# Side-chain changes in an antibody Fv modelled against ClpS

The target is the ATP-dependent Clp protease adapter protein ClpS: MPQNKKSQKSDSGMGVDLLDKEKSKNKIQKPSKYQVIYYNDDFTPMDLVTISLCHFFHHSVEKATKITLDIHEKEKGIAGGPYSKEIADTKTLKVVQFFRRAGFPLLAKAEKVE

The starting binder is an antibody Fv: VH: QVQLKESGPGLVAPSQSLSITCTVSGFSLTDHTVNWVRQPPGKGLEWLGMIDPGGDTDYNSALKSRLSISKDNSKSQVFLKMNSLHTDDTARYYCARVQRLGLGYWGQGTTLTVSS VL: DIQMTQSPASLSASVGETVTITCRASGNAGNFLAWYQQKQGKSPQLLVYYASRLADGVPSRFSGSGSGTQYSLKINSLQPEDFGSYYCQHQDFYTSTFGGGTKLEIK

The site is largely helical, comprising target Asp47, Leu48, Ile51, His55, Lys94, Gln97, Phe98, Arg100, Arg101 and Ala102, with Pro45, Gly103 and Phe104 in loops. Numbering is sequential along each chain and follows no antibody scheme. All structures and binding effects are computed from models, not measured. Each step modifies the incumbent, the best design so far, and is compared with it.

## Step 1: heavy-chain Thr33→Asp

Thr33→Asp, in CDR-H1, is expected to reduce affinity, so the starting design remains the incumbent. The threonine rests against target Arg101 and hydrogen-bonds to its backbone, whereas the variant cannot be placed reliably. An acid might seem suited to an arginine, but a carboxylate probably cannot replace a hydroxyl's bond to the backbone.

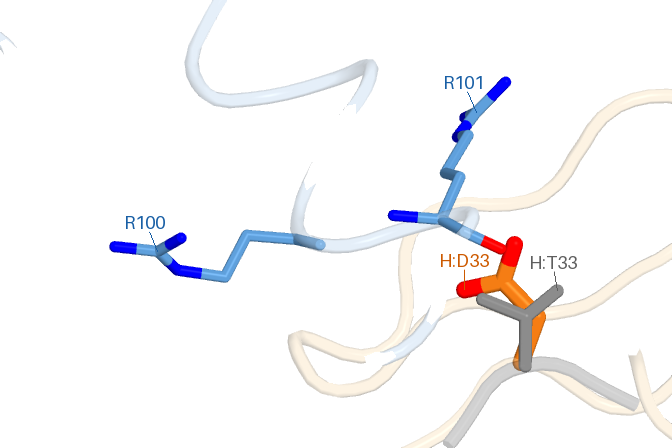
Heavy-chain Thr33→Asp is overlaid on the earlier pose, with the old side chain gray, the new one orange and target Arg100 and Arg101 blue. Each close-up shows one of several predicted models, with close polar atoms joined by dashes; the text follows the consensus of the predictions, so the two can differ.

## Step 2: light-chain Phe93→Pro

Phe93→Pro, in CDR-L3, is predicted to be tolerated, without displacing the incumbent. Proline gives up the phenylalanine's packing against target Arg101 but keeps the contact with target Phe98 and the backbone hydrogen bond to Arg101. Those retained interactions may matter more than the aromatic ring.

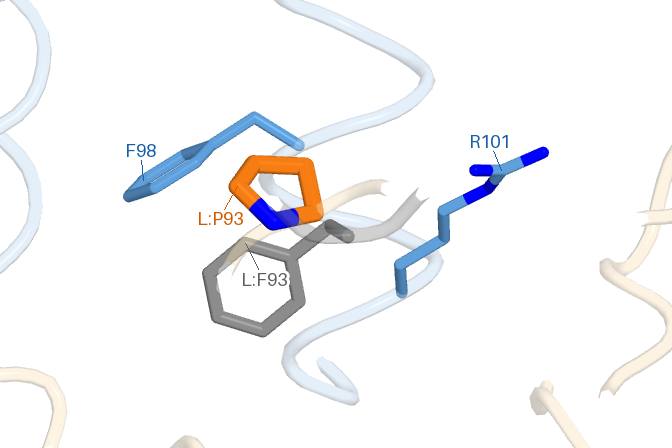
Light-chain Phe93→Pro is shown with target Phe98 and Arg101.

## Step 3: heavy-chain Gly54→Glu

Predicted binding is stronger with Gly54→Glu, in CDR-H2, and this variant becomes the incumbent. Glycine has no stable target contact, while glutamate just reaches target Arg100. Elsewhere, light-chain Arg53 gains packing against target Asp47, and light-chain Phe93 against target Ala102. A negative charge near an arginine plausibly helps, although the direct contact is marginal.

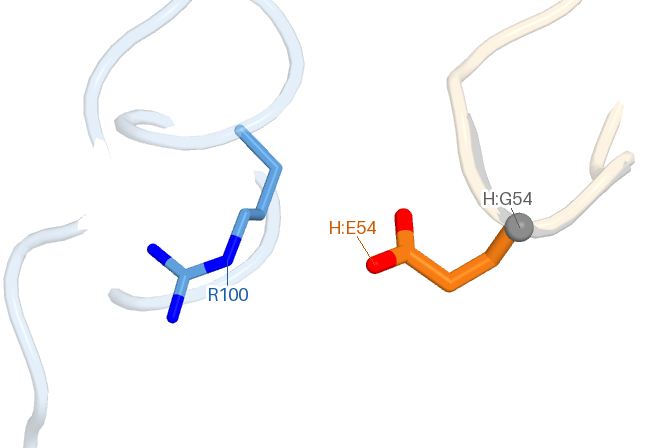
Heavy-chain Gly54→Glu is shown near target Arg100, with the old binder overlaid on the new pose.

## Step 4: heavy-chain Asp52→Leu

Asp52→Leu, in CDR-H2, is predicted to be severely damaging and is discarded. The aspartate lies against target Arg101 and forms a salt bridge with it. With leucine, no dependable binding arrangement emerges. Leucine is broadly similar in shape but uncharged, which suggests that packing alone cannot hold the arginine here.

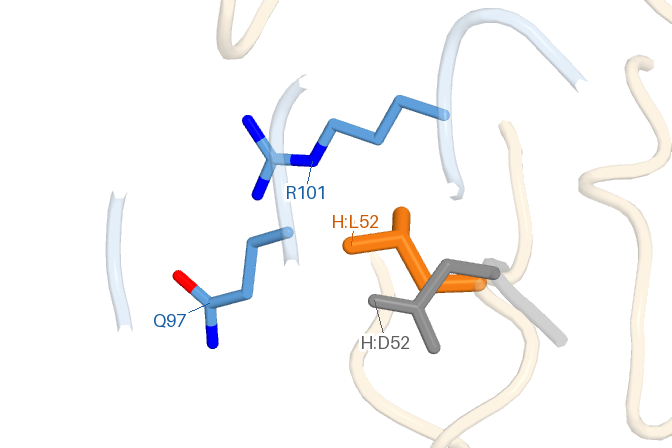
Heavy-chain Asp52→Leu is shown with target Gln97 and Arg101.

## Step 5: heavy-chain Val98→Leu

With Val98→Leu, in CDR-H3, predicted binding is weaker, and valine stays. Both residues touch target Ala102, but the pose shifts. Heavy-chain Glu54 now meets target Gln97, heavy-chain Arg100 meets target Phe43, and heavy-chain Leu101 forms a backbone-to-backbone hydrogen bond with Ala102.

In exchange, heavy-chain Thr33 and Met50 lose their packing against target Arg101, and heavy-chain Pro53 loses its packing against target Arg100. The longer side chain may push the binder off these arginines.

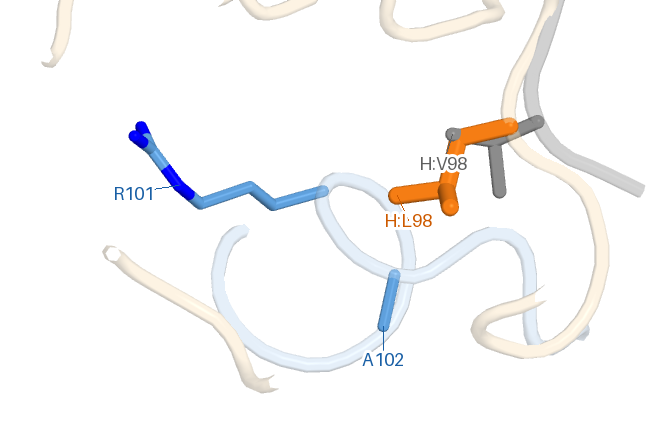
Heavy-chain Val98→Leu is shown with target Arg101 and Ala102, with the old binder overlaid on the new pose.

## Step 6: light-chain Tyr94→Phe

Tyr94→Phe, in CDR-L3, is expected to enhance affinity and is carried forward. Tyrosine contacts only target Gln97, whereas phenylalanine also reaches target Phe56, Lys94 and Phe98. In this background, removing the hydroxyl appears to let the ring settle among aromatic and aliphatic surfaces.

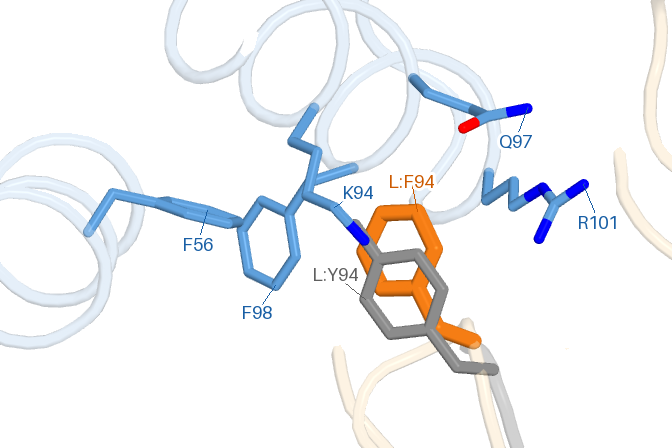
Light-chain Tyr94→Phe is shown with target Phe56, Lys94, Gln97, Phe98 and Arg101.

## Step 7: heavy-chain Asp31→Tyr + Asp58→Glu

Asp31→Tyr + Asp58→Glu is predicted to be advantageous, and both changes enter the incumbent. In CDR-H1, Asp31 grazes target Gly103, and tyrosine adds only a glancing contact with target Arg100. In CDR-H2, Glu58 preserves the aspartate's salt bridge to target Arg101 and also lies against that residue, presumably through its extra methylene.

Some contacts present in the previous incumbent disappear. Target Arg100 loses a backbone hydrogen bond from heavy-chain Thr30 and a salt bridge from heavy-chain Glu54, and light-chain Phe94 leaves target Phe98. The contacts therefore explain the gain only in part, and neither change can be credited alone.

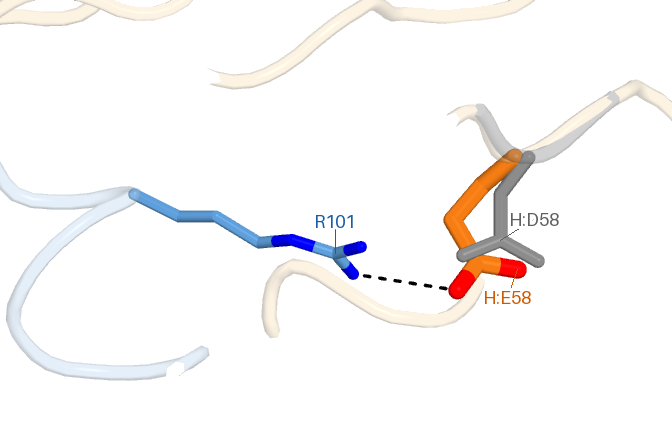
Heavy-chain Asp58→Glu is shown with target Arg101, with the old binder overlaid on the new pose.

## Step 8: light-chain Tyr50→Phe

Tyr50→Phe, in CDR-L2, leaves predicted binding essentially unchanged, and the incumbent keeps tyrosine. Either ring sits against target Ile51, although light-chain Arg53 loses its packing against target Asp47 in the variant. The hydroxyl seems dispensable for this hydrophobic contact.

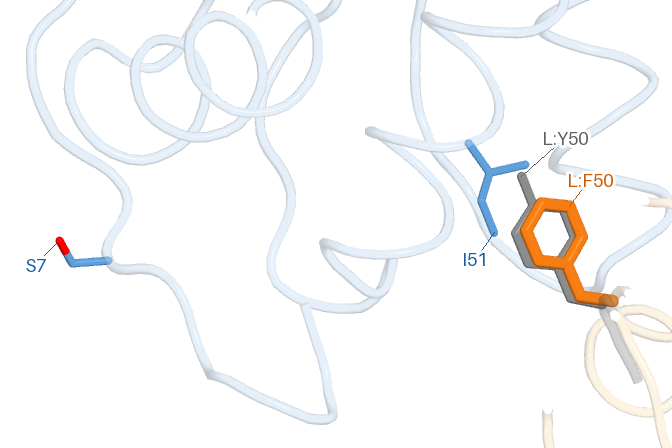
Light-chain Tyr50→Phe is shown with target Ser7 and Ile51.

## Step 9: heavy-chain Thr33→Pro + Asp52→Asn

Predicted binding is far weaker with Thr33→Pro + Asp52→Asn, and the pair is dropped. Both original residues engage target Arg101, and the variant has no well-defined placement. Proline removes the hydroxyl and constrains CDR-H1, while asparagine keeps the shape of aspartate without its charge. Either change could account for the loss.

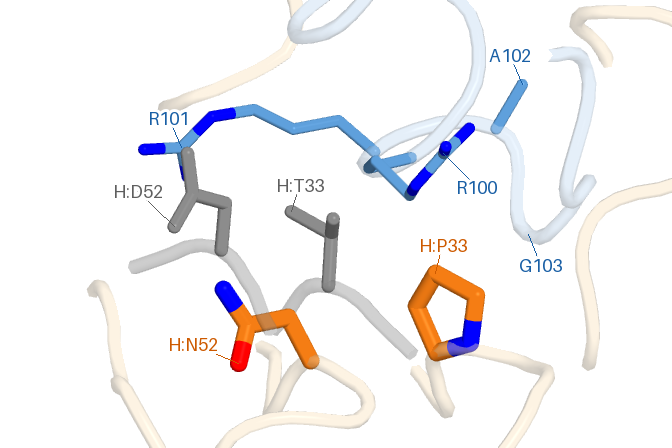
Heavy-chain Thr33→Pro + Asp52→Asn is shown with target Arg100, Arg101, Ala102 and Gly103.

## Step 10: heavy-chain Asp52→Arg

Asp52→Arg is expected to reduce affinity sharply, so aspartate is retained. The change replaces the salt-bridge partner of target Arg101 with a bulky residue of like charge, and the modelled complex becomes uncertain. Leucine, asparagine and arginine all lack the carboxylate, making its loss a plausible common cause, though asparagine is not tested alone.

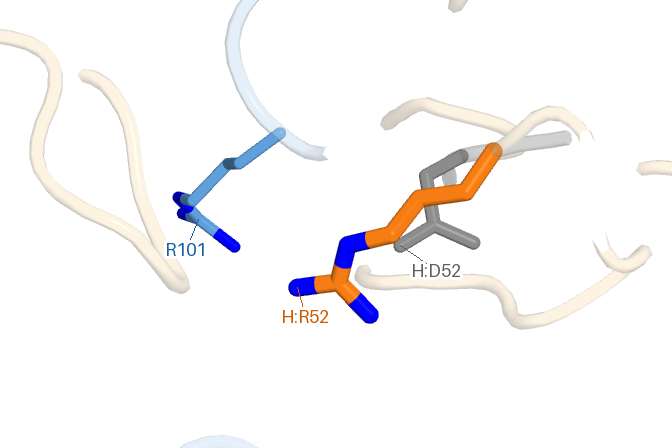
Heavy-chain Asp52→Arg is shown with target Arg101.

## Step 11: light-chain Leu54→Ala + Phe94→Tyr

Leu54→Ala + Phe94→Tyr is expected to enhance affinity and gives a new incumbent. Position 54, in CDR-L2, makes no persistent target contact with either residue. Phe94 at this stage touches target Lys94 and Gln97. The restored tyrosine gives up Lys94 but both contacts Gln97 and hydrogen-bonds to it. Heavy-chain Thr30 and Glu54 also regain their backbone hydrogen bond and salt bridge, respectively, to target Arg100.

This reverses the change of step 6, but in a different background and alongside another substitution. The preferred ring may depend on context, or Ala54 may act indirectly.

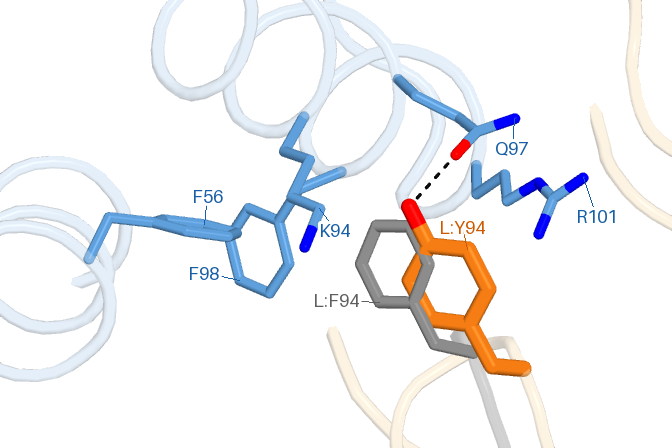
Light-chain Phe94→Tyr is shown with target Phe56, Lys94, Gln97, Phe98 and Arg101.

## Step 12: light-chain Phe32→Tyr + Phe93→Val

Phe32→Tyr + Phe93→Val is predicted to be highly damaging, and the incumbent stands. Phe32, in CDR-L1, covers target Ile51, His55 and Phe98. Phe93 touches target Phe98, Arg101 and Ala102, and its backbone hydrogen-bonds to Arg101. The variant cannot be positioned with confidence.

Since proline is tolerated at position 93 in an earlier background, losing that ring is an incomplete explanation. A hydroxyl at position 32 may fit poorly, or the branched valine may disturb CDR-L3.

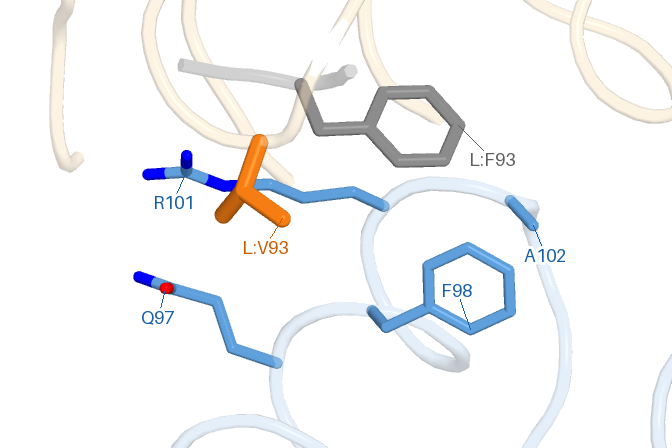
Light-chain Phe93→Val is overlaid on the earlier pose, with target Gln97, Phe98, Arg101 and Ala102.

## Step 13: heavy-chain Glu54→Asp + light-chain Phe32→Ser

With heavy-chain Glu54→Asp + light-chain Phe32→Ser, predicted binding is much weaker, and neither change is kept. Asp54 maintains the salt bridge to target Arg100, but Ser32 makes none of the ring's contacts with target Ile51, His55 and Phe98.

Light-chain Tyr49 gains a hydrogen bond to target Asp47, and light-chain Arg53 gains contact with Ile51. Meanwhile, heavy-chain Arg100 loses target Phe104, and light-chain Phe93 loses target Ala102. Uncovering the hydrophobic patch is the likelier cause of the decline, although the serine is not tested separately.

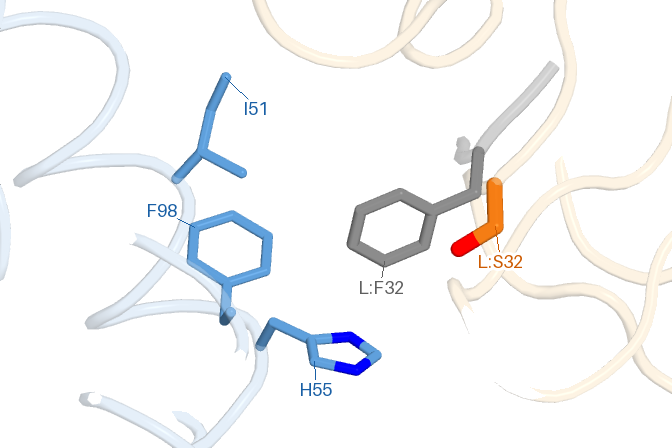
Light-chain Phe32→Ser is shown with target Ile51, His55 and Phe98.

## Step 14: light-chain Tyr50→Arg + Tyr94→Gln

Tyr50→Arg + Tyr94→Gln is expected to reduce affinity and is set aside. Arg50 keeps the contact with target Ile51 and adds a salt bridge to target Asp47. Gln94 keeps the hydrogen bond to target Gln97 but loses the packing. An added salt bridge may be poor compensation for these aromatic rings, particularly as heavy-chain Arg100 and light-chain Arg53 already pair with Asp47.

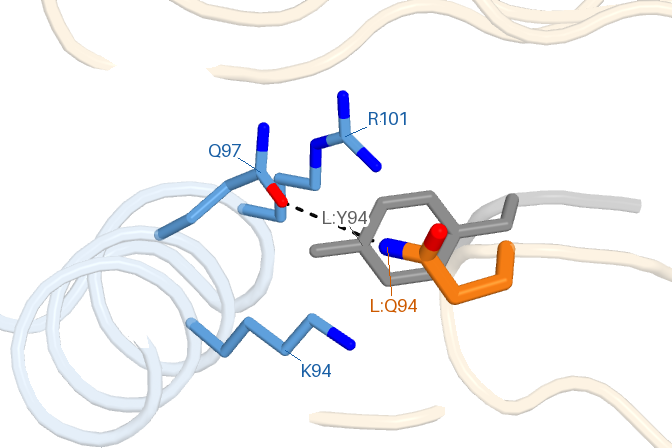
Light-chain Tyr94→Gln is shown with target Lys94, Gln97 and Arg101.

## Step 15: heavy-chain Thr33→Trp

Thr33→Trp makes predicted binding far weaker, so threonine remains. Its packing and hydrogen bond at target Arg101 give way to an unresolved binding arrangement. The indole is probably too large for the space. Together with the aspartate and proline variants, this suggests that the position suits a small hydrogen-bond donor.

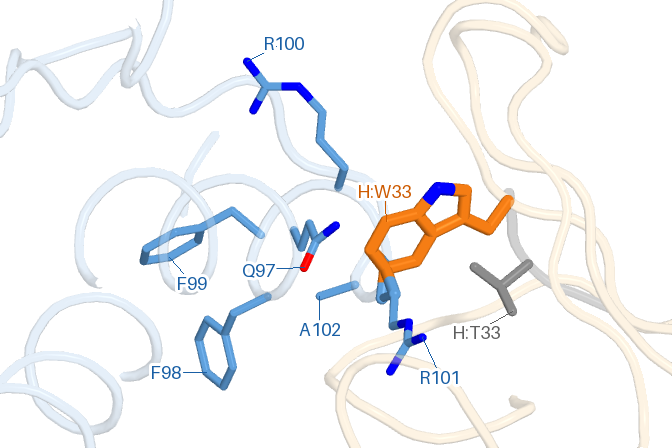
Heavy-chain Thr33→Trp is shown with target Gln97, Phe98, Phe99, Arg100, Arg101 and Ala102.

## Step 16: light-chain Arg53→Phe

Arg53→Phe, in CDR-L2, is predicted to be neutral, and the incumbent is unchanged. The salt bridge to target Asp47 is replaced by packing against the same residue. This charge pair appears dispensable, perhaps because heavy-chain Arg100 also serves Asp47.

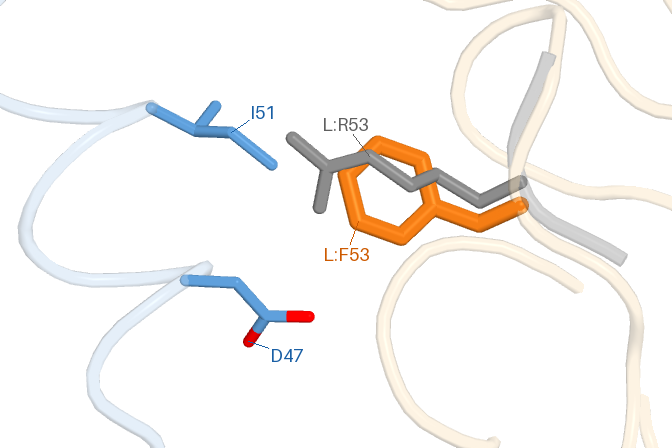
Light-chain Arg53→Phe is shown with target Asp47 and Ile51.

## Final design

The best design is the incumbent from step 11: VH: QVQLKESGPGLVAPSQSLSITCTVSGFSLTYHTVNWVRQPPGKGLEWLGMIDPEGDTEYNSALKSRLSISKDNSKSQVFLKMNSLHTDDTARYYCARVQRLGLGYWGQGTTLTVSS VL: DIQMTQSPASLSASVGETVTITCRASGNAGNFLAWYQQKQGKSPQLLVYYASRAADGVPSRFSGSGSGTQYSLKINSLQPEDFGSYYCQHQDFYTSTFGGGTKLEIK

It differs from the start by heavy-chain Asp31→Tyr + Gly54→Glu + Asp58→Glu and light-chain Leu54→Ala. Its interface is modelled with confidence, and its predicted binding is far stronger than that of the starting Fv.

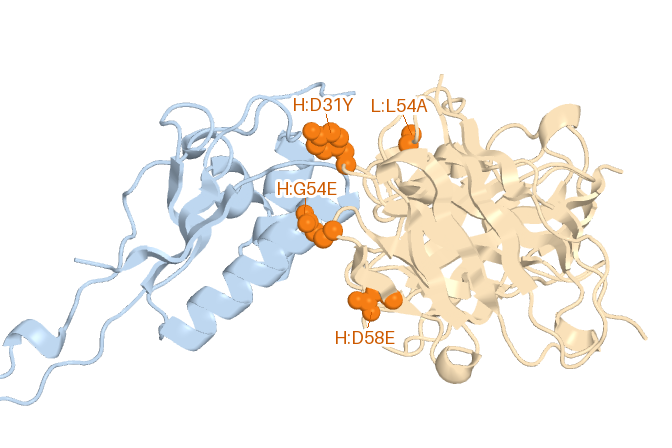
The final complex is shown with the target pale blue, the binder pale orange and the side chains that differ from the start as orange spheres.

## What the predictions favor

The predictions favor acidic, closely fitted surroundings for target Arg101. Heavy-chain Asp52 and Glu58 supply salt bridges, Thr33 supplies a small hydrogen-bond donor, and Met50 adds packing. The neighboring target Arg100 suits an acid at heavy-chain position 54, supported by Thr30 and Pro53.

The patch around target Leu48, Ile51, His55 and Phe98 calls for hydrophobic cover, provided by heavy-chain Leu101 and light-chain Phe32, Tyr50 and Phe93. Light-chain position 50 accepts either Tyr or Phe, and position 93 tolerates Pro. An aromatic ring at light-chain position 94 appears to suit target Gln97. Heavy-chain Arg100 pairs with target Asp47, though neither it nor Leu101 is varied, while light-chain position 53 need not be charged.

The models argue against removing the charge at heavy-chain position 52, replacing heavy-chain Thr33 with an acidic or bulky residue, and enlarging heavy-chain Val98. On the evidence of paired changes, they also disfavor polar replacements for light-chain Phe32 and trading the aromatic contacts at light-chain positions 50 and 94 for polar ones.